Side-chain swaps in a nanobody against a DUF1937 domain-containing protein

The starting design is a nanobody (VHH): QVQLVESGGGLVQPGGSLRLSCVASGFTFRFAAMNWFRQAPGKEREFVAGVFSSSGSTYYADSVKGRFTVSRDDAKNTVYLQMNSLKPEDTGVYYCKRASRRPNGDLWGQGTQVTVSS

Its target is a DUF1937 domain-containing protein: MRKIFLACPYSHADAEVVEQRFRACNEVAATIVRAGHVVFSQVSMSHPINLCLAELDRAAIGRLWAPVDAFYMDHLEELIVLDLPGWRDSAGIRREMEFFEAGGQRVSLWSEVEHEFR

Predicted starting complex, target first:
Amino acid sequence: MRKIFLACPYSHADAEVVEQRFRACNEVAATIVRAGHVVFSQVSMSHPINLCLAELDRAAIGRLWAPVDAFYMDHLEELIVLDLPGWRDSAGIRREMEFFEAGGQRVSLWSEVEHEFR
Amino acid sequence: QVQLVESGGGLVQPGGSLRLSCVASGFTFRFAAMNWFRQAPGKEREFVAGVFSSSGSTYYADSVKGRFTVSRDDAKNTVYLQMNSLKPEDTGVYYCKRASRRPNGDLWGQGTQVTVSS
Repeated sequence: MRKIFLACPYSHADAEVVEQRFRACNEVAATIVRAGHVVFSQVSMSHPINLCLAELDRAAIGRLWAPVDAFYMDHLEELIVLDLPGWRDSAGIRREMEFFEAGGQRVSLWSEVEHEFR
Repeated sequence: QVQLVESGGGLVQPGGSLRLSCVASGFTFRFAAMNWFRQAPGKEREFVAGVFSSSGSTYYADSVKGRFTVSRDDAKNTVYLQMNSLKPEDTGVYYCKRASRRPNGDLWGQGTQVTVSS
């Protein structure tokens, strides 16, 4: 049983891209759960909650999620990055990758490990 | 078998340069943060420099900043330390380390001797 932090690129100027990213990470999280593993899908949790925080700007939202993300990174054992187009531009994903790298913990791209969850 | 092997140490005059190499085997080097440490006779090992795989970000001890450059070649499973403007106080055994937050999760190389002397 693996304990996975699932990271996904999120922020984009086009709201339709944000929704596409949200749906994509849900599908990946479902695949991981169906395979019998523990997963925290950050975007799956945060996007619907952020819709209830519409009065806050992006920086304020980021500050609110920082301790939540830190908690899950401390308690999960590996990172999988959903490597959708533009994922390399995400500062959040970069921070998460560095956290797991600094811990000597496994980091993987979904496109490279997807077959392990069939 | 998991192993880190350092090379490139030697005797050099003050103001000189050396390039250390560390070759990794037996573990997934991609997305593993790599550090350099050094140990002078009679002292504890001290941090020198480190590099993340995902971001390429580097970080240095104040005593070497501006003089040393850490880099990595993930295709060759190798991390490097370019040491310029060497001083006698840089003398010591230099160790390559895979980063870990767990003490027993650390992986160290055997070390390579650097001596800076007239």

Every structure and binding effect here is computed, not measured. Residues are numbered sequentially along each chain, not by an antibody scheme.

The nanobody sits across a target helix and the loop and strand that follow it. CDR2 lies along the helix, around the target's acidic E98 and E101. CDR1 covers a hydrophobic patch, and its R30 forms a salt bridge with target E112 while lying near the like-charged target R88. CDR3 meets the end of the helix and the loop.

1. In the computational model, does swap A33V, at a CDR1 alanine resting against target E101, tighten or loosen the complex? It loosens it greatly, and the starting design remains the current lead. The model finds no convincing placement for this candidate. Valine's extra methyl groups probably need more room than the helix leaves.

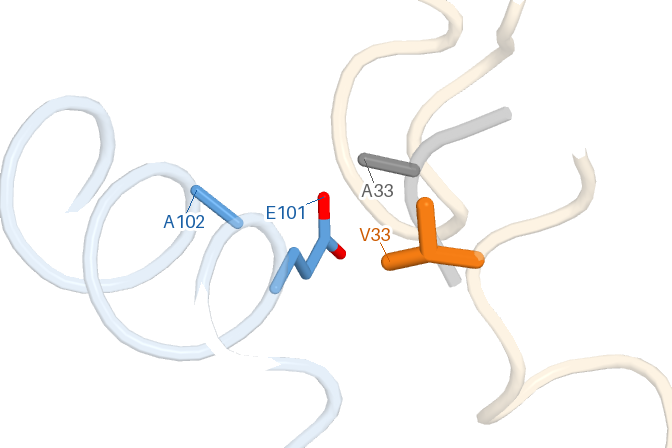
A33V is shown near target E101 and A102, with the old side chain gray, the new one orange and target residues blue. In every panel, a dashed line is a polar contact in that particular model; the text goes by what most predictions agree on, which may be fewer bonds.

2. Does S53N, at a CDR2 serine with a backbone hydrogen bond to target E101, gain or lose predicted affinity? It loses a great deal against the current lead. No reliable binding arrangement emerges. Asparagine has the same backbone atoms to offer, so its larger side chain may be pushing the loop out of position.

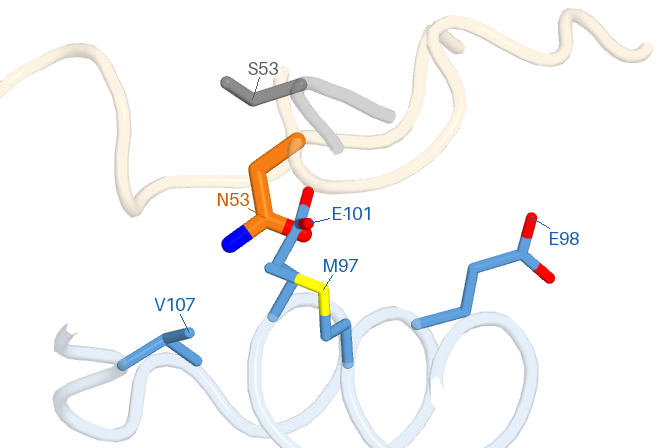
S53N is laid onto the earlier design's pose, beside target M97, E98, E101 and V107.

3. Would S57K, replacing a CDR2 serine that only grazes target E98, be preferred over the current lead? Probably not: the lead is predicted to bind better, though with some doubt. The candidate's position on the target is uncertain. Lysine can pair with glutamate, but a nearby opposite charge may not repay the cost of holding a long, flexible side chain still.

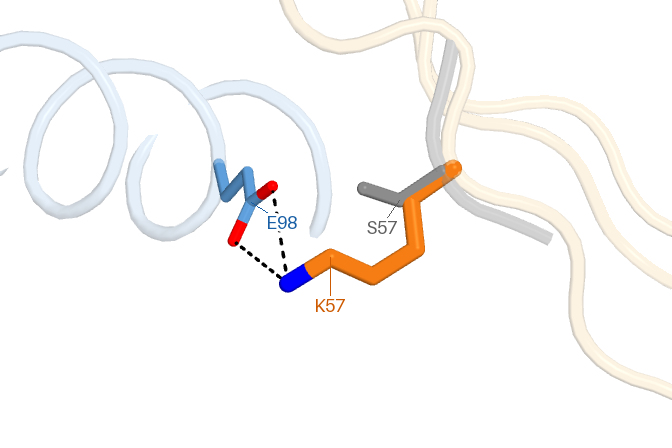
S57K is shown with target E98.

4. Does S54A tighten or loosen the modelled complex, given that this CDR2 serine touches target M97 and hydrogen-bonds to target E101 through both backbone and side chain? It tightens it, and this candidate becomes the current lead. Alanine keeps the M97 contact and the backbone bond, giving up only the hydroxyl's bond. That bond may have been worth less than the cost of stripping water from the hydroxyl, and a methyl group suits the neighbouring methionine.

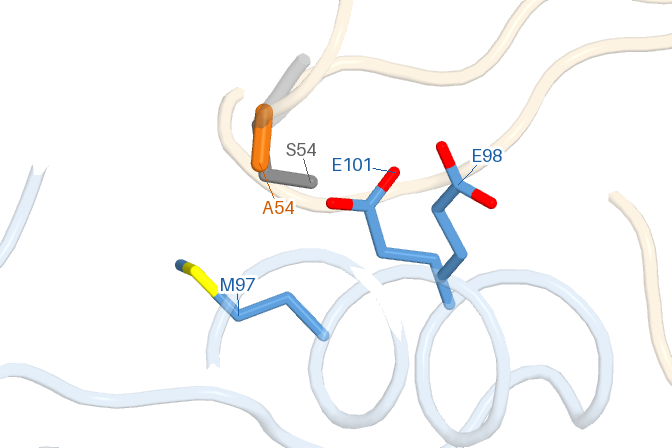
S54A is shown with target M97, E98 and E101.

5. With S54A carried forward, is affinity expected to rise or fall with A99E, at a CDR3 alanine that touches target A102 and bonds backbone to backbone with target G104? It is expected to fall sharply. The model cannot settle on a complex. Where main chains approach this closely, there is probably little space for glutamate, whose charge may also be repelled by target E101.

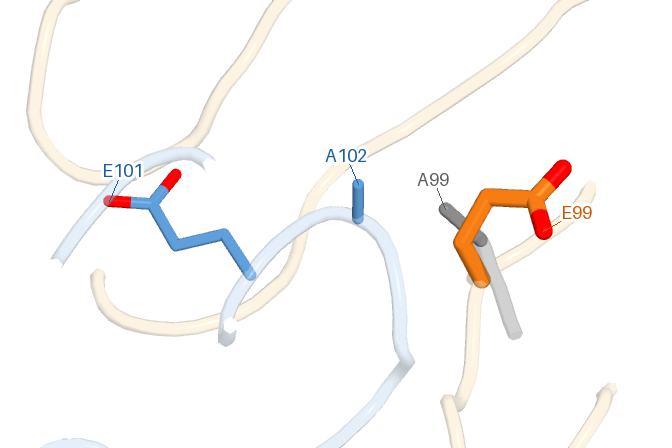
A99E is overlaid on the earlier design's pose, near target E101 and A102.

6. Would F52L, replacing the CDR2 ring that lies across target E98, E101 and A102, be preferred over the current lead? No, the lead is predicted to bind far better. The candidate has no dependable docking position. Leucine is still hydrophobic, which suggests that the ring's broad, flat shape matters for covering this stretch of helix.

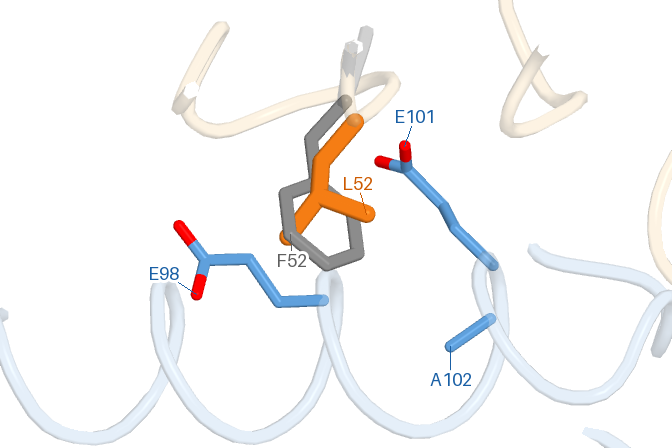
F52L is placed on the earlier design's pose, beside target E98, E101 and A102.

7. In the model, does S100G, at a CDR3 serine that brushes target A102, G103 and G104, tighten or loosen the complex? It loosens it greatly, leaving no clear bound arrangement. Such faint contacts do not explain so large a loss. Glycine may make the loop too mobile to hold its neighbours, binder A99 and R101, in place.

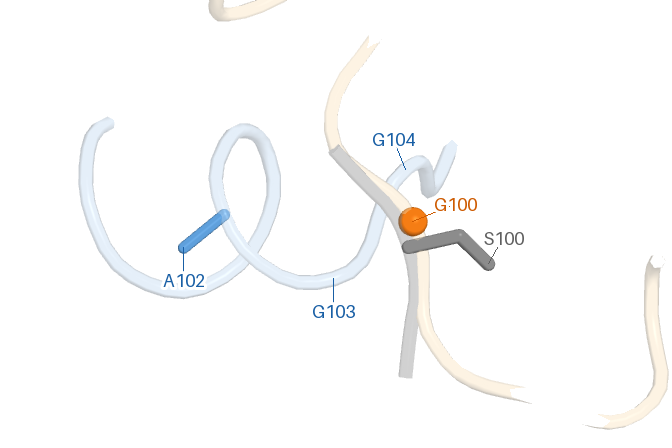
S100G is shown with target A102, G103 and G104.

8. Does F31Y, at the CDR1 phenylalanine nestled against target M97, V107 and L109, gain or lose computed affinity? It loses heavily, and the model no longer places the nanobody with confidence. Tyrosine adds only a hydroxyl, but on this hydrophobic patch that group probably lacks either room or a hydrogen-bond partner.

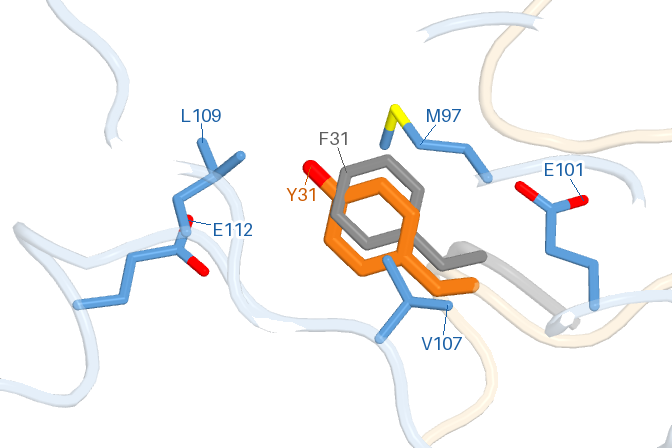
F31Y is shown among target M97, E101, V107, L109 and E112.

9. Would R101V be preferred over the current lead, when this CDR3 arginine leans on target F99 and G103 and hydrogen-bonds to target Q105 and the F99 backbone? No, predicted binding is far stronger for the lead. No trustworthy complex emerges. Valine is short and its side chain cannot donate hydrogen bonds, so it presumably cannot grip the end of the helix as arginine does.

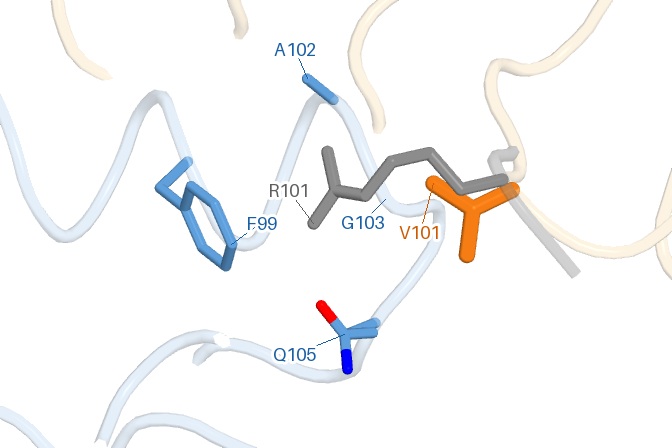
R101V is laid onto the earlier design's pose, near target F99, A102, G103 and Q105.

10. Does F31M, replacing the CDR1 ring that covers target M97, V107 and L109, tighten or loosen the modelled complex? It loosens it greatly, and the binding geometry is left unresolved. Methionine is nonpolar but slender and flexible. Taken with the tyrosine result, this suggests that the patch needs both phenylalanine's shape and its lack of polarity.

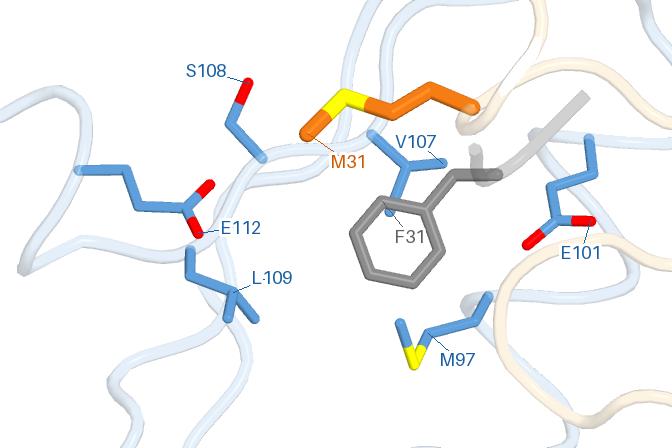
F31M is shown among target M97, E101, V107, S108, L109 and E112.

11. Does F52K, at the CDR2 phenylalanine spanning target E98, E101 and A102, gain or lose predicted affinity? It loses by a wide margin. The model finds no secure fit, despite the glutamates nearby. As with leucine, the likely cause is the missing aromatic surface, which a complementary charge does not seem to replace.

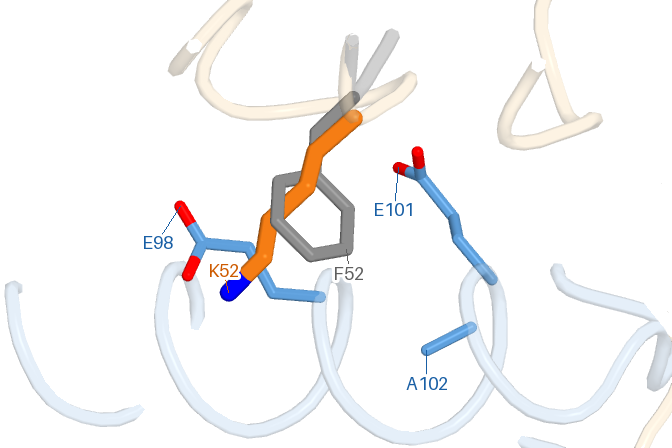
F52K is overlaid on the earlier design's pose, beside target E98, E101 and A102.

12. Would S53G, at the CDR2 serine with a backbone hydrogen bond to target E101, be preferred over the current lead? Yes, it is predicted to bind far better, and the lead now carries both S53G and S54A. Glycine keeps the E101 bond, and over in CDR3, S100 gains a backbone-to-backbone hydrogen bond with target A102. Removing the side chain may relieve crowding or backbone strain, letting the nanobody seat more closely.

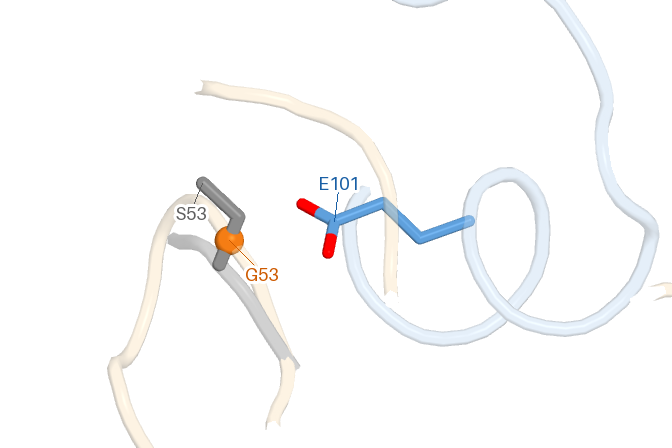
S53G is shown with target E101.

13. In the model, does S100F, at the CDR3 serine whose backbone now bonds to that of target A102, tighten or loosen the complex? It loosens it relative to the current lead. The bond is lost, and phenylalanine only skims target A102, G103 and G104. The bulky ring probably shifts the loop without finding a surface to rest on.

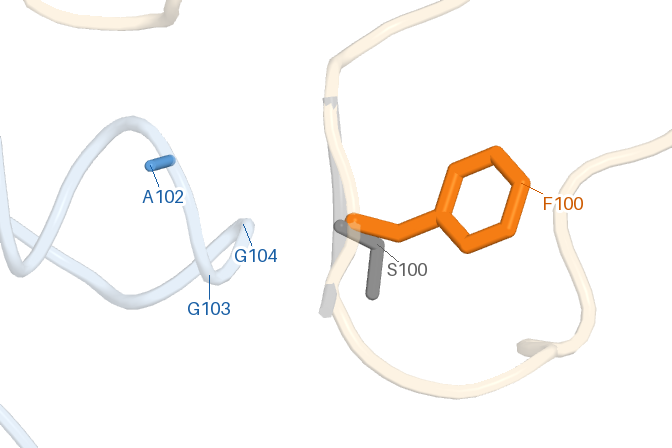
S100F is shown with target A102, G103 and G104.

14. Does G53A, at the CDR2 glycine whose backbone bonds to target E101, gain or lose computed affinity? It loses a great deal, and no credible bound position remains. Even a methyl group appears costly here, whether because space is tight or because the loop favors backbone angles that glycine adopts most easily.

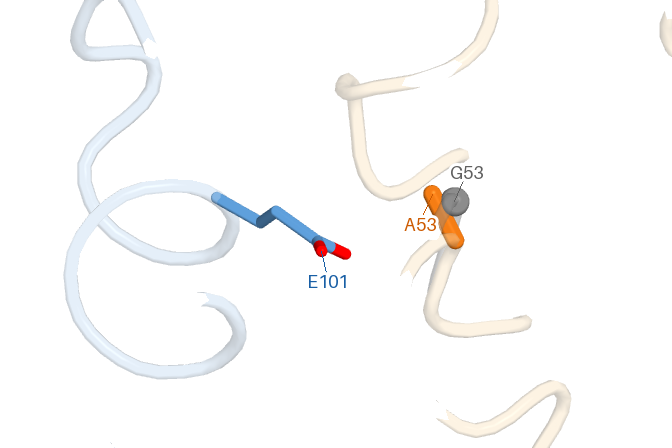
G53A is shown with target E101.

15. Would A33V, at the CDR1 alanine against target E101, be preferred now that the current lead carries S53G and S54A? No, the lead is expected to bind far better. Again the model cannot place the candidate reliably. The same result in both backgrounds suggests a local size limit that the CDR2 swaps do not relax.

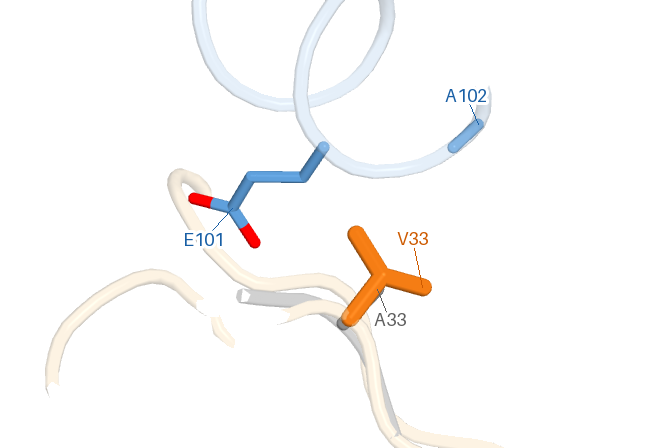
A33V is placed on the earlier design's pose, near target E101 and A102.

16. Does G53K, at the CDR2 glycine hydrogen-bonded to target E101, tighten or loosen the modelled complex? It loosens it greatly, with no well-defined arrangement left. Serine, asparagine, alanine and lysine differ in chemistry, yet all trail glycine, so the difficulty probably lies in having any side chain here.

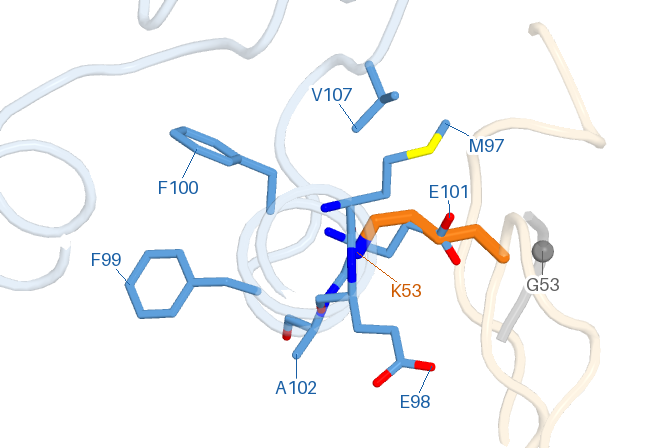
G53K is laid onto the earlier design's pose, among target M97, E98, F99, F100, E101, A102 and V107.

17. Does R98I, at a CDR3 arginine with no lasting target contact, gain or lose predicted affinity? It loses affinity, and the current lead stands. Isoleucine makes no consistent contact either, so contacts do not explain the result. The arginine may support the loop's shape or supply favorable charge near an acidic surface.

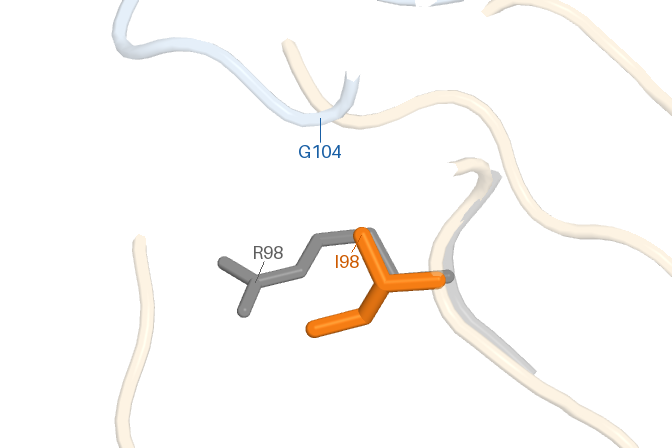
R98I is shown with target G104.

The best design overall carries S53G and S54A and is predicted to bind far better than the start: QVQLVESGGGLVQPGGSLRLSCVASGFTFRFAAMNWFRQAPGKEREFVAGVFGASGSTYYADSVKGRFTVSRDDAKNTVYLQMNSLKPEDTGVYYCKRASRRPNGDLWGQGTQVTVSS

Its interface is modelled with confidence. Compared with the start, binder S57 gains a hydrogen bond to target E98, and the backbones of binder S100 and R101 both bond to that of target A102.

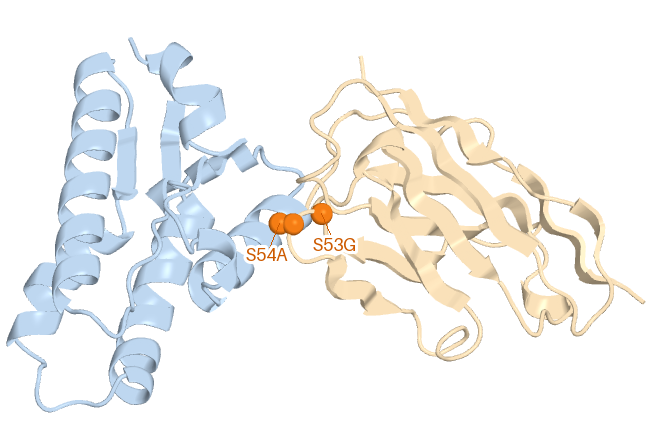
The whole final complex is shown with the target pale blue, the binder pale orange and the side chains that differ from the start as orange spheres.

What, then, does this target want from a binder? The predictions favor phenylalanine at binder position 31, on the hydrophobic patch of target M97, V107 and L109, and at position 52, across the helix. Around target E101 they favor very small binder residues: alanine at 33 and 54, and glycine at 53. In CDR3 they favor A99 and S100 for backbone pairing, R101 for hydrogen bonds at the end of the helix, and R98 despite its lack of steady contact. Binder R30 pairs with target E112 and binder S55 bonds to target E98, though neither position is varied here.

The predictions argue against adding bulk where the chains come close, replacing either phenylalanine with a merely similar residue, putting glycine or a large ring at binder position 100, and adding lysine just because the helix is acidic. On this surface, close fit and backbone hydrogen bonds appear to count for more than extra charge.